# A nanobody against a Bacillota MPN domain-containing protein, one mutation at a time

The target is an MPN domain-containing protein from Bacillota: MGVADSSSKKKPGGVHQGHRQRVKQEFMARGLAGMPDHRALELLLFFSIPQGDVNPLAHELVEQFGSLAGVFNATREQLLAVKGIGENTATLIHLMPALAGRYLEERSSFEGQLTDSWHFKELLMPLFFGARNEMVYVVCMDGKQKLISCRKLGEGVPDQVEVTGRQVVEAALACGATRVALAHNHVSGIAMCSAQDVHTTKYLAQLLRQVGVCLVDHFVIAEDEMVSMRESGYLTV

The starting nanobody, numbered sequentially along the chain: QLQLVESGGGLVQAGGSMRLSCAASRNIESYAMGWHRQAPGKQRELVAKIYRTKINYADSVKGRFTISRDNTKNTVYLQMNSLKVEDTAVYYCAAFDPEEIQLYWGQGTQVTVSS

This is the structural model for those sequences.
Amino acid sequence: MGVADSSSKKKPGGVHQGHRQRVKQEFMARGLAGMPDHRALELLLFFSIPQGDVNPLAHELVEQFGSLAGVFNATREQLLAVKGIGENTATLIHLMPALAGRYLEERSSFEGQLTDSWHFKELLMPLFFGARNEMVYVVCMDGKQKLISCRKLGEGVPDQVEVTGRQVVEAALACGATRVALAHNHVSGIAMCSAQDVHTTKYLAQLLRQVGVCLVDHFVIAEDEMVSMRESGYLTV
Amino acid sequence: QLQLVESGGGLVQAGGSMRLSCAASRNIESYAMGWHRQAPGKQRELVAKIYRTKINYADSVKGRFTISRDNTKNTVYLQMNSLKVEDTAVYYCAAFDPEEIQLYWGQGTQVTVSS
């Protein structure tokens, strides 16, 4: 029992137990977007430090090493010198960039052509995990539809036609693409192609063609669903 | 506003080489520059483009043509080697301004490859 009181009493398990659950739920709902460095690091620490308040430790790490990236770049000896960091936590911190690097290498080694919607689904769905905002990605490909890069163009796009057009064309030109696909999500949970999305997509297709780039498809993502505009009959190549 | 003038075209024998130039009326550093060609009775097609450090070629010319630019002279070049009769076309310089979403064309220069 007990009720936490900011002025007087300790309450076993209440405040910190609820806090950990809320941070985990925040991540599951929204990912890391908008989460400050110390909060993201705090979440990581939950998995190597099973009890207690790790918030002060997360703040100390960010302060000592400058940023989340600074923490991940610290040497094992530097990490172990921080009071509260043991072998398991230091190992976990070093594991994160190593696993991320392997993940990125495996994604970039895709050798097949991105011609089927399921190939695009495998590439794109992880990028929208936990998204709380509408986001737009461009998938840049060569003439054989092999992946060159996949880049986020923006979030919460307030002037979709003009801003998106400049960003899409510049991204395609900058990566040397001859074929592109677009992807965006709806946070409402319905993967459905709006008339405005179709209109904007057709405009972008014409614009890209002027510079030698083919817009091969536009995908709409909601929850764990992805809809192809081309397969839905809204876009012809 | 932006003016593009091609030069360097003419008659050349198959297997020969030719360099096209495209002089721009102002600085072209921020533009996507390209060469297109149109053979008699055919649609205009992209041959090569350059944007910053990225260069693309049509499959039909890859390994034979080289696009380059000299920003101090506001000029884009197309070096064409190992020319084939099917390379015969009017070659057009194009400039695309990604900031203003504007495409500019030159008047074209004839390239004729004889066997």

Every structure and outcome here comes from computer prediction, and no binding has been measured.

## N to Y at position 56

With N to Y at position 56, in the binder's CDR2, predicted binding drops. N56 rests against target G176 and hydrogen-bonds to its backbone, whereas the tyrosine variant cannot be placed reliably on the target. A short polar side chain may fit beside this target loop more easily than a ring. The starting design remains the baseline, the best design so far.

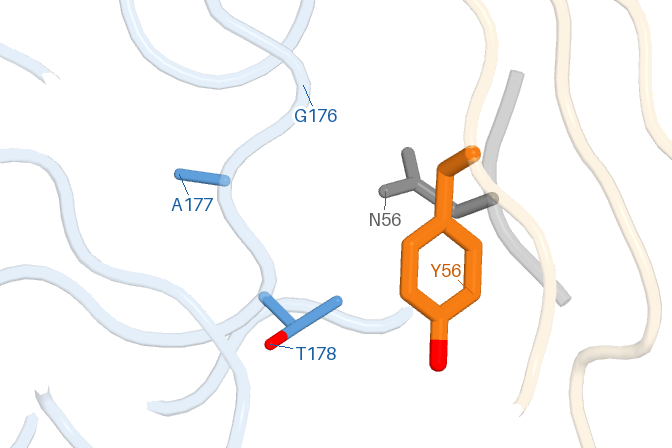
N to Y at position 56 near target G176, A177 and T178, with the old side chain gray, the new one orange and target residues blue. In every panel, a dashed line is a polar contact in that particular model; only those that persist from model to model count as bonds in the text.

## E to D at position 99

In the variant with E to D at position 99, in CDR3, recognition of the target is predicted to be about the same. E99 only grazes target R166, while the shorter D99 forms a salt bridge with it. Charged groups give up favorable contacts with water when they pair, which may explain why the bridge brings no clear gain. The baseline keeps E99.

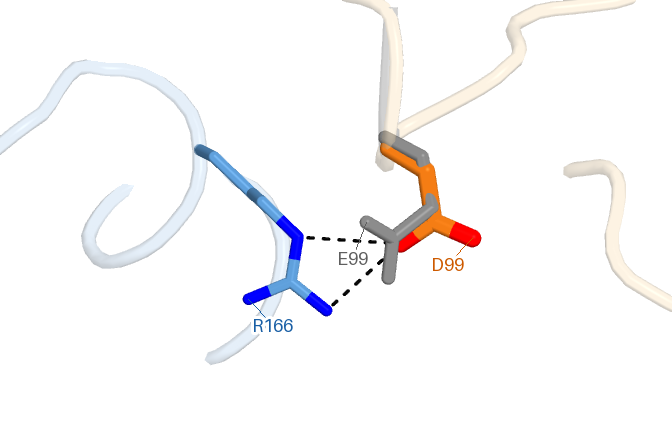
E to D at position 99, beside target R166.

## K to L at position 49

The form with K to L at position 49, in CDR2, is expected to grip the target more tightly. K49 hydrogen-bonds to the backbone of target V211, and L49 trades that bond for packing against the same residue. Valine is nonpolar, so leucine is plausibly a better neighbor than a charged lysine. L49 joins the baseline.

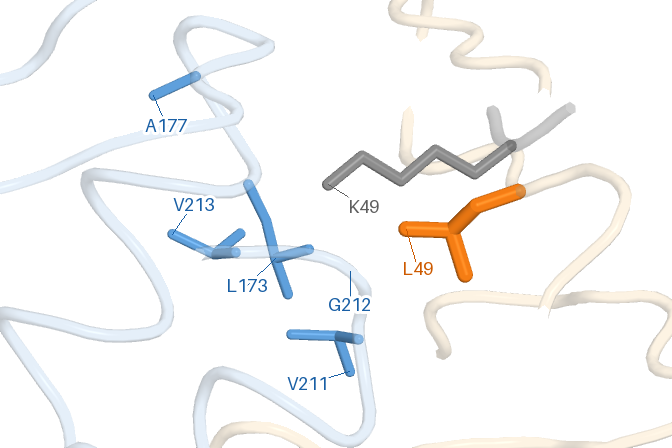
K to L at position 49, with target L173, A177, V211, G212 and V213.

## Y to R at position 51

Y to R at position 51, also in CDR2, probably makes a far worse binder. Y51 hydrogen-bonds to target E170 and lies against E170, L173 and A174 on a target helix. With arginine, no dependable bound arrangement emerges. A positive charge might look attractive near E170, but it seems a poor substitute for a ring that covers the helix while presenting a hydrogen-bonding group. Y51 stays.

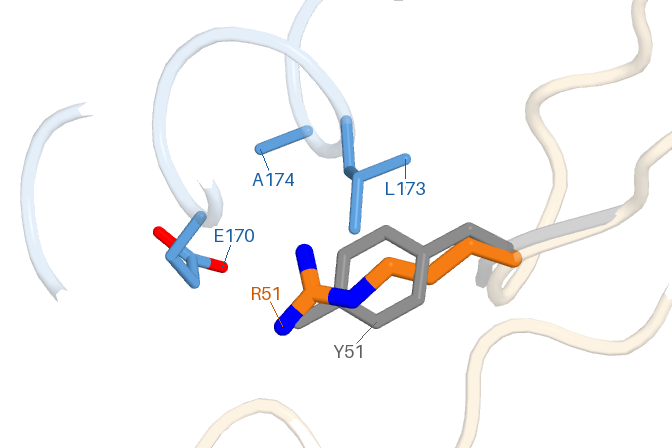
Y to R at position 51, with the variant laid onto the earlier design's pose beside target E170, L173 and A174.

## P to L at position 98

With P to L at position 98, in CDR3, modelled binding rises. P98 makes only glancing contact with target R166 and L173, whereas L98 settles against target V169 and E170. Elsewhere, binder A32 loses its packing against target L173.

Leucine extends farther from the backbone than proline, and that reach likely helps it meet the helix. Removing proline also relaxes a backbone constraint, which could contribute. L98 is carried forward alongside L49.

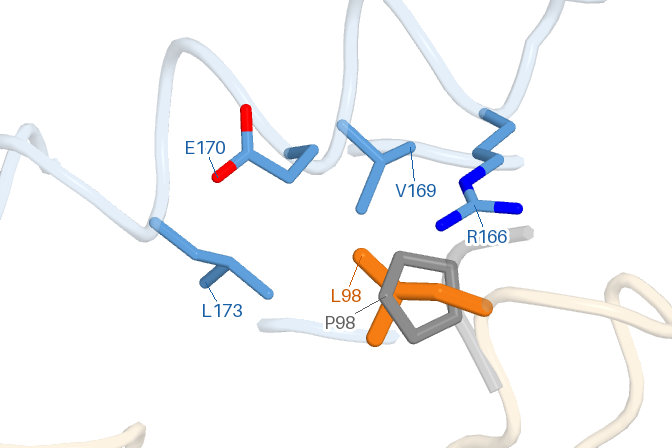
P to L at position 98, with target R166, V169, E170 and L173.

## A to S at position 32

In the variant with A to S at position 32, in CDR1, predicted recognition is poorer. A32 now just brushes target L173, and S32 makes fuller contact with it. That contact, however, sets a polar side chain against one with no hydrogen bond to offer, which may cost more than the packing returns. The baseline retains alanine.

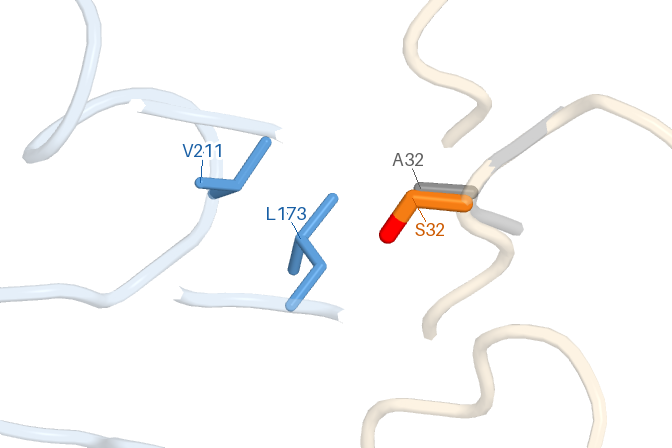
A to S at position 32, near target L173 and V211.

## K to W at position 54

The form with K to W at position 54, in CDR2, is predicted to hold the target less tightly. K54 lies along target A174, C175 and G176, where the helix gives way to a loop. W54 sits farther back along the helix, on E170, L173 and A174.

The effects spread. Binder Y51, N56 and F96 lose their packing against target A174, T178 and V169, respectively. Binder L49 gains contact with target L173, and binder I101 with target Y203, but binder R52 ends up near another positive charge, target R166. The bulky ring seems to unsettle the wider interface, and the mutation is dropped.

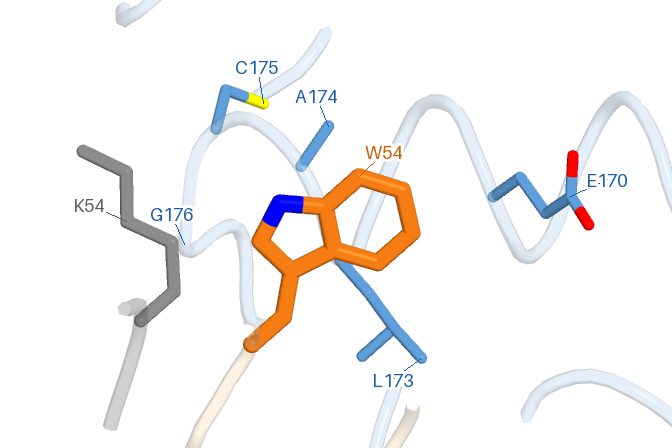
K to W at position 54, with target E170, L173, A174, C175 and G176.

## I to L at position 101

I to L at position 101, in CDR3, yields what is predicted to be a better binder. I101 contacts target R166 and L207, and L101 keeps both while adding G165. The two side chains are the same size but branch at different points, so the gain probably comes from shape. Glycine has no side chain, which may leave room for leucine's forked tip. The baseline now carries L49, L98 and L101.

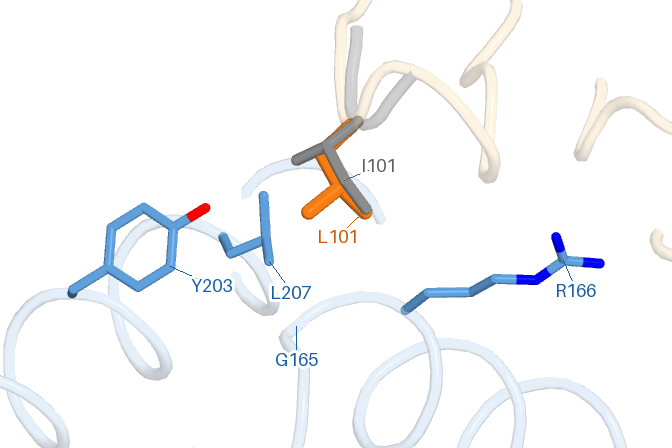
I to L at position 101, with target G165, R166, Y203 and L207.

## K to R at position 54

With K to R at position 54, computed binding falls. R54 keeps lysine's charge and its contacts with target A174 and C175, and adds a hydrogen bond to the A174 backbone. It gives up G176, though, while binder L49 and N56 lose their packing against target V211 and T178. As with tryptophan, a larger side chain here appears to disturb its neighbors. K54 remains.

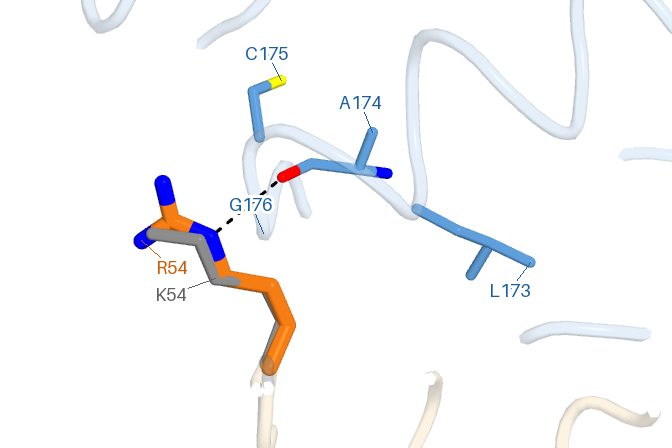
K to R at position 54, with target L173, A174, C175 and G176.

## E to D at position 99 on the updated baseline

In this variant, E to D at position 99 again leaves predicted recognition intact. By now E99 forms its own salt bridge with target R166, and D99 does likewise. Either acid apparently reaches well enough, so the baseline is unchanged.

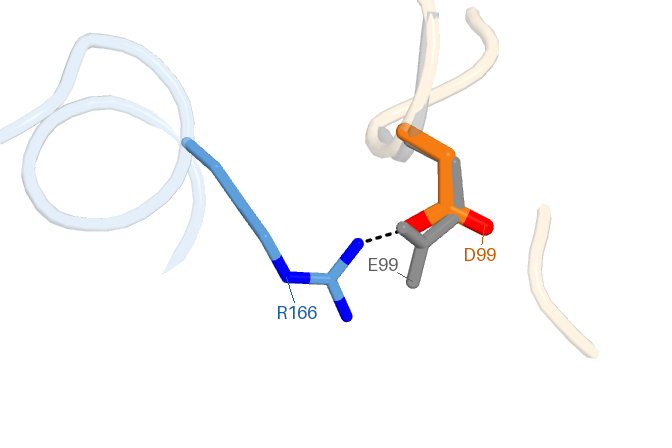
E to D at position 99, shown with target R166.

## L to Y at position 103

The form with L to Y at position 103, in CDR3, is expected to grip about as tightly as the baseline. L103 hardly reaches target Q210, while Y103 leans on it and hydrogen-bonds to its backbone. Meanwhile, binder F96 loses its packing against target V169. The gain and the loss may cancel, and L103 is kept.

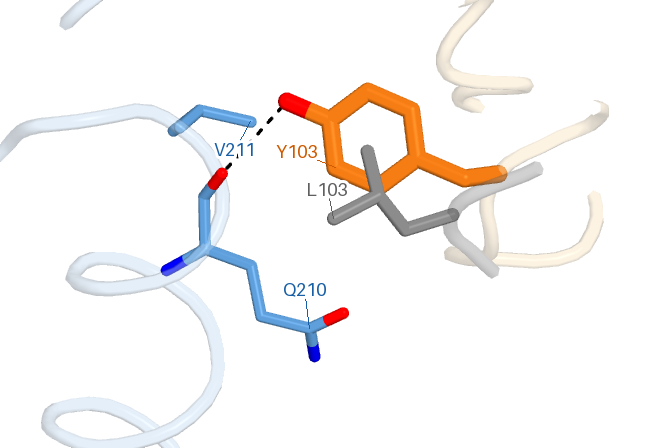
L to Y at position 103, near target Q210 and V211.

## L to Y at position 98

L to Y at position 98 is predicted to make a much worse binder. L98 touches target V169 and E170, but Y98 retains only E170. Binder Y51 also stops packing against target E170, and binder F96 against target Q210. The long, rigid side chain may fit poorly against this stretch of helix, although the lost contacts alone do not establish why the penalty is so large. The baseline keeps L98.

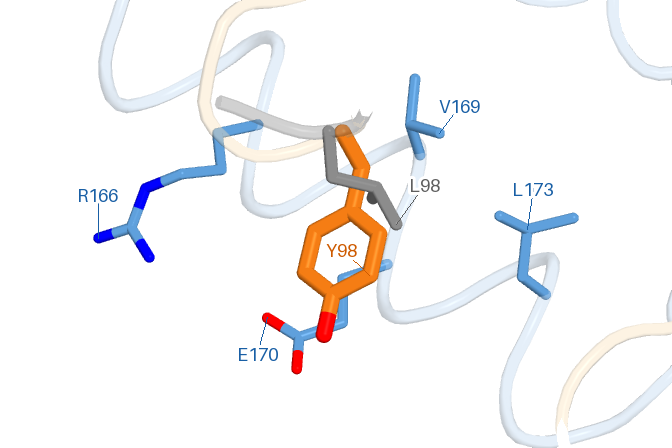
L to Y at position 98, with target R166, V169, E170 and L173.

## N to F at position 56

With N to F at position 56, modelled binding weakens. In the current baseline N56 rests on target T178, and so does F56, leaving no obvious local explanation. Farther away, binder L49 loses its packing against target V211. Together with the earlier tyrosine variant, this suggests that an aromatic ring is hard to accommodate here. N56 stays.

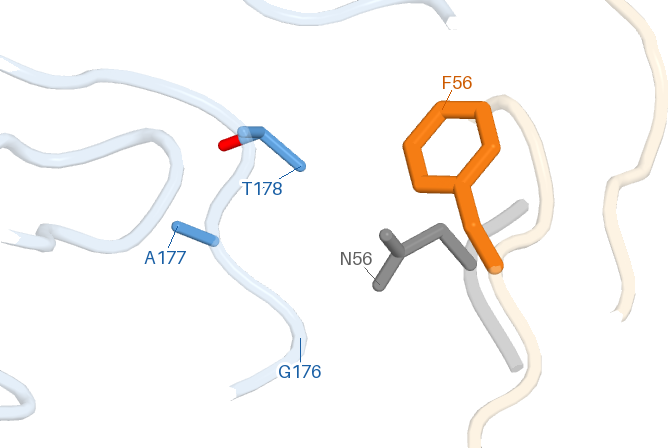
N to F at position 56, near target G176, A177 and T178.

## L to I at position 98

In the variant with L to I at position 98, predicted recognition holds about steady. Where L98 contacts target V169 and E170, I98 contacts R166, E170 and L173. Binder Y51 loses both its hydrogen bond and its packing with target E170. Binder E99 swaps its salt bridge to target R166 for a backbone hydrogen bond, and binder L101 picks up target E162.

These changes seem to balance. Since isoleucine also gives up V169, that loss alone is unlikely to explain the tyrosine result, and a medium-sized aliphatic side chain may be what matters. L98 is retained.

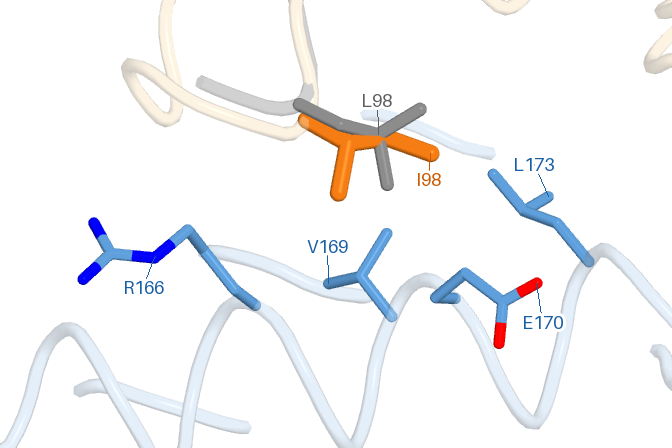
L to I at position 98, with target R166, V169, E170 and L173.

## The resulting design and what the target wants

The best design combines K to L at position 49, P to L at position 98 and I to L at position 101. It is predicted to bind far better than the start, with a confidently modelled interface.

Its sequence: QLQLVESGGGLVQAGGSMRLSCAASRNIESYAMGWHRQAPGKQRELVALIYRTKINYADSVKGRFTISRDNTKNTVYLQMNSLKVEDTAVYYCAAFDLEELQLYWGQGTQVTVSS

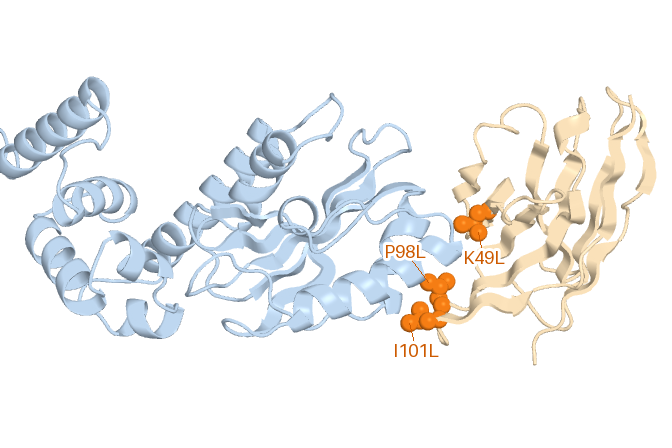
The whole final complex, with the target pale blue, the binder pale orange and the side chains that differ from the start as orange spheres.

The predictions favor nonpolar side chains shaped to the target's helices. Binder L49 meets target V211, L98 meets V169 and E170, and L101 spans G165, R166 and L207. Isoleucine serves about equally at position 98 but less well at 101. Binder F96, never varied, adds packing against target V169, Q210 and V211.

Around this patch, the predictions favor keeping binder Y51 against target E170, L173 and A174, with K54 and the small, polar N56 near the helix's end. Binder R52, also never varied, pairs with target E170, and either acid at position 99 pairs with target R166. Position 103 accepts leucine or tyrosine.

They most strongly disfavor arginine at binder position 51 and tyrosine at 98, and also weigh against serine at 32, tryptophan or arginine at 54, and aromatic rings at 56. On this surface, a close fit appears to count for more than an added hydrogen bond.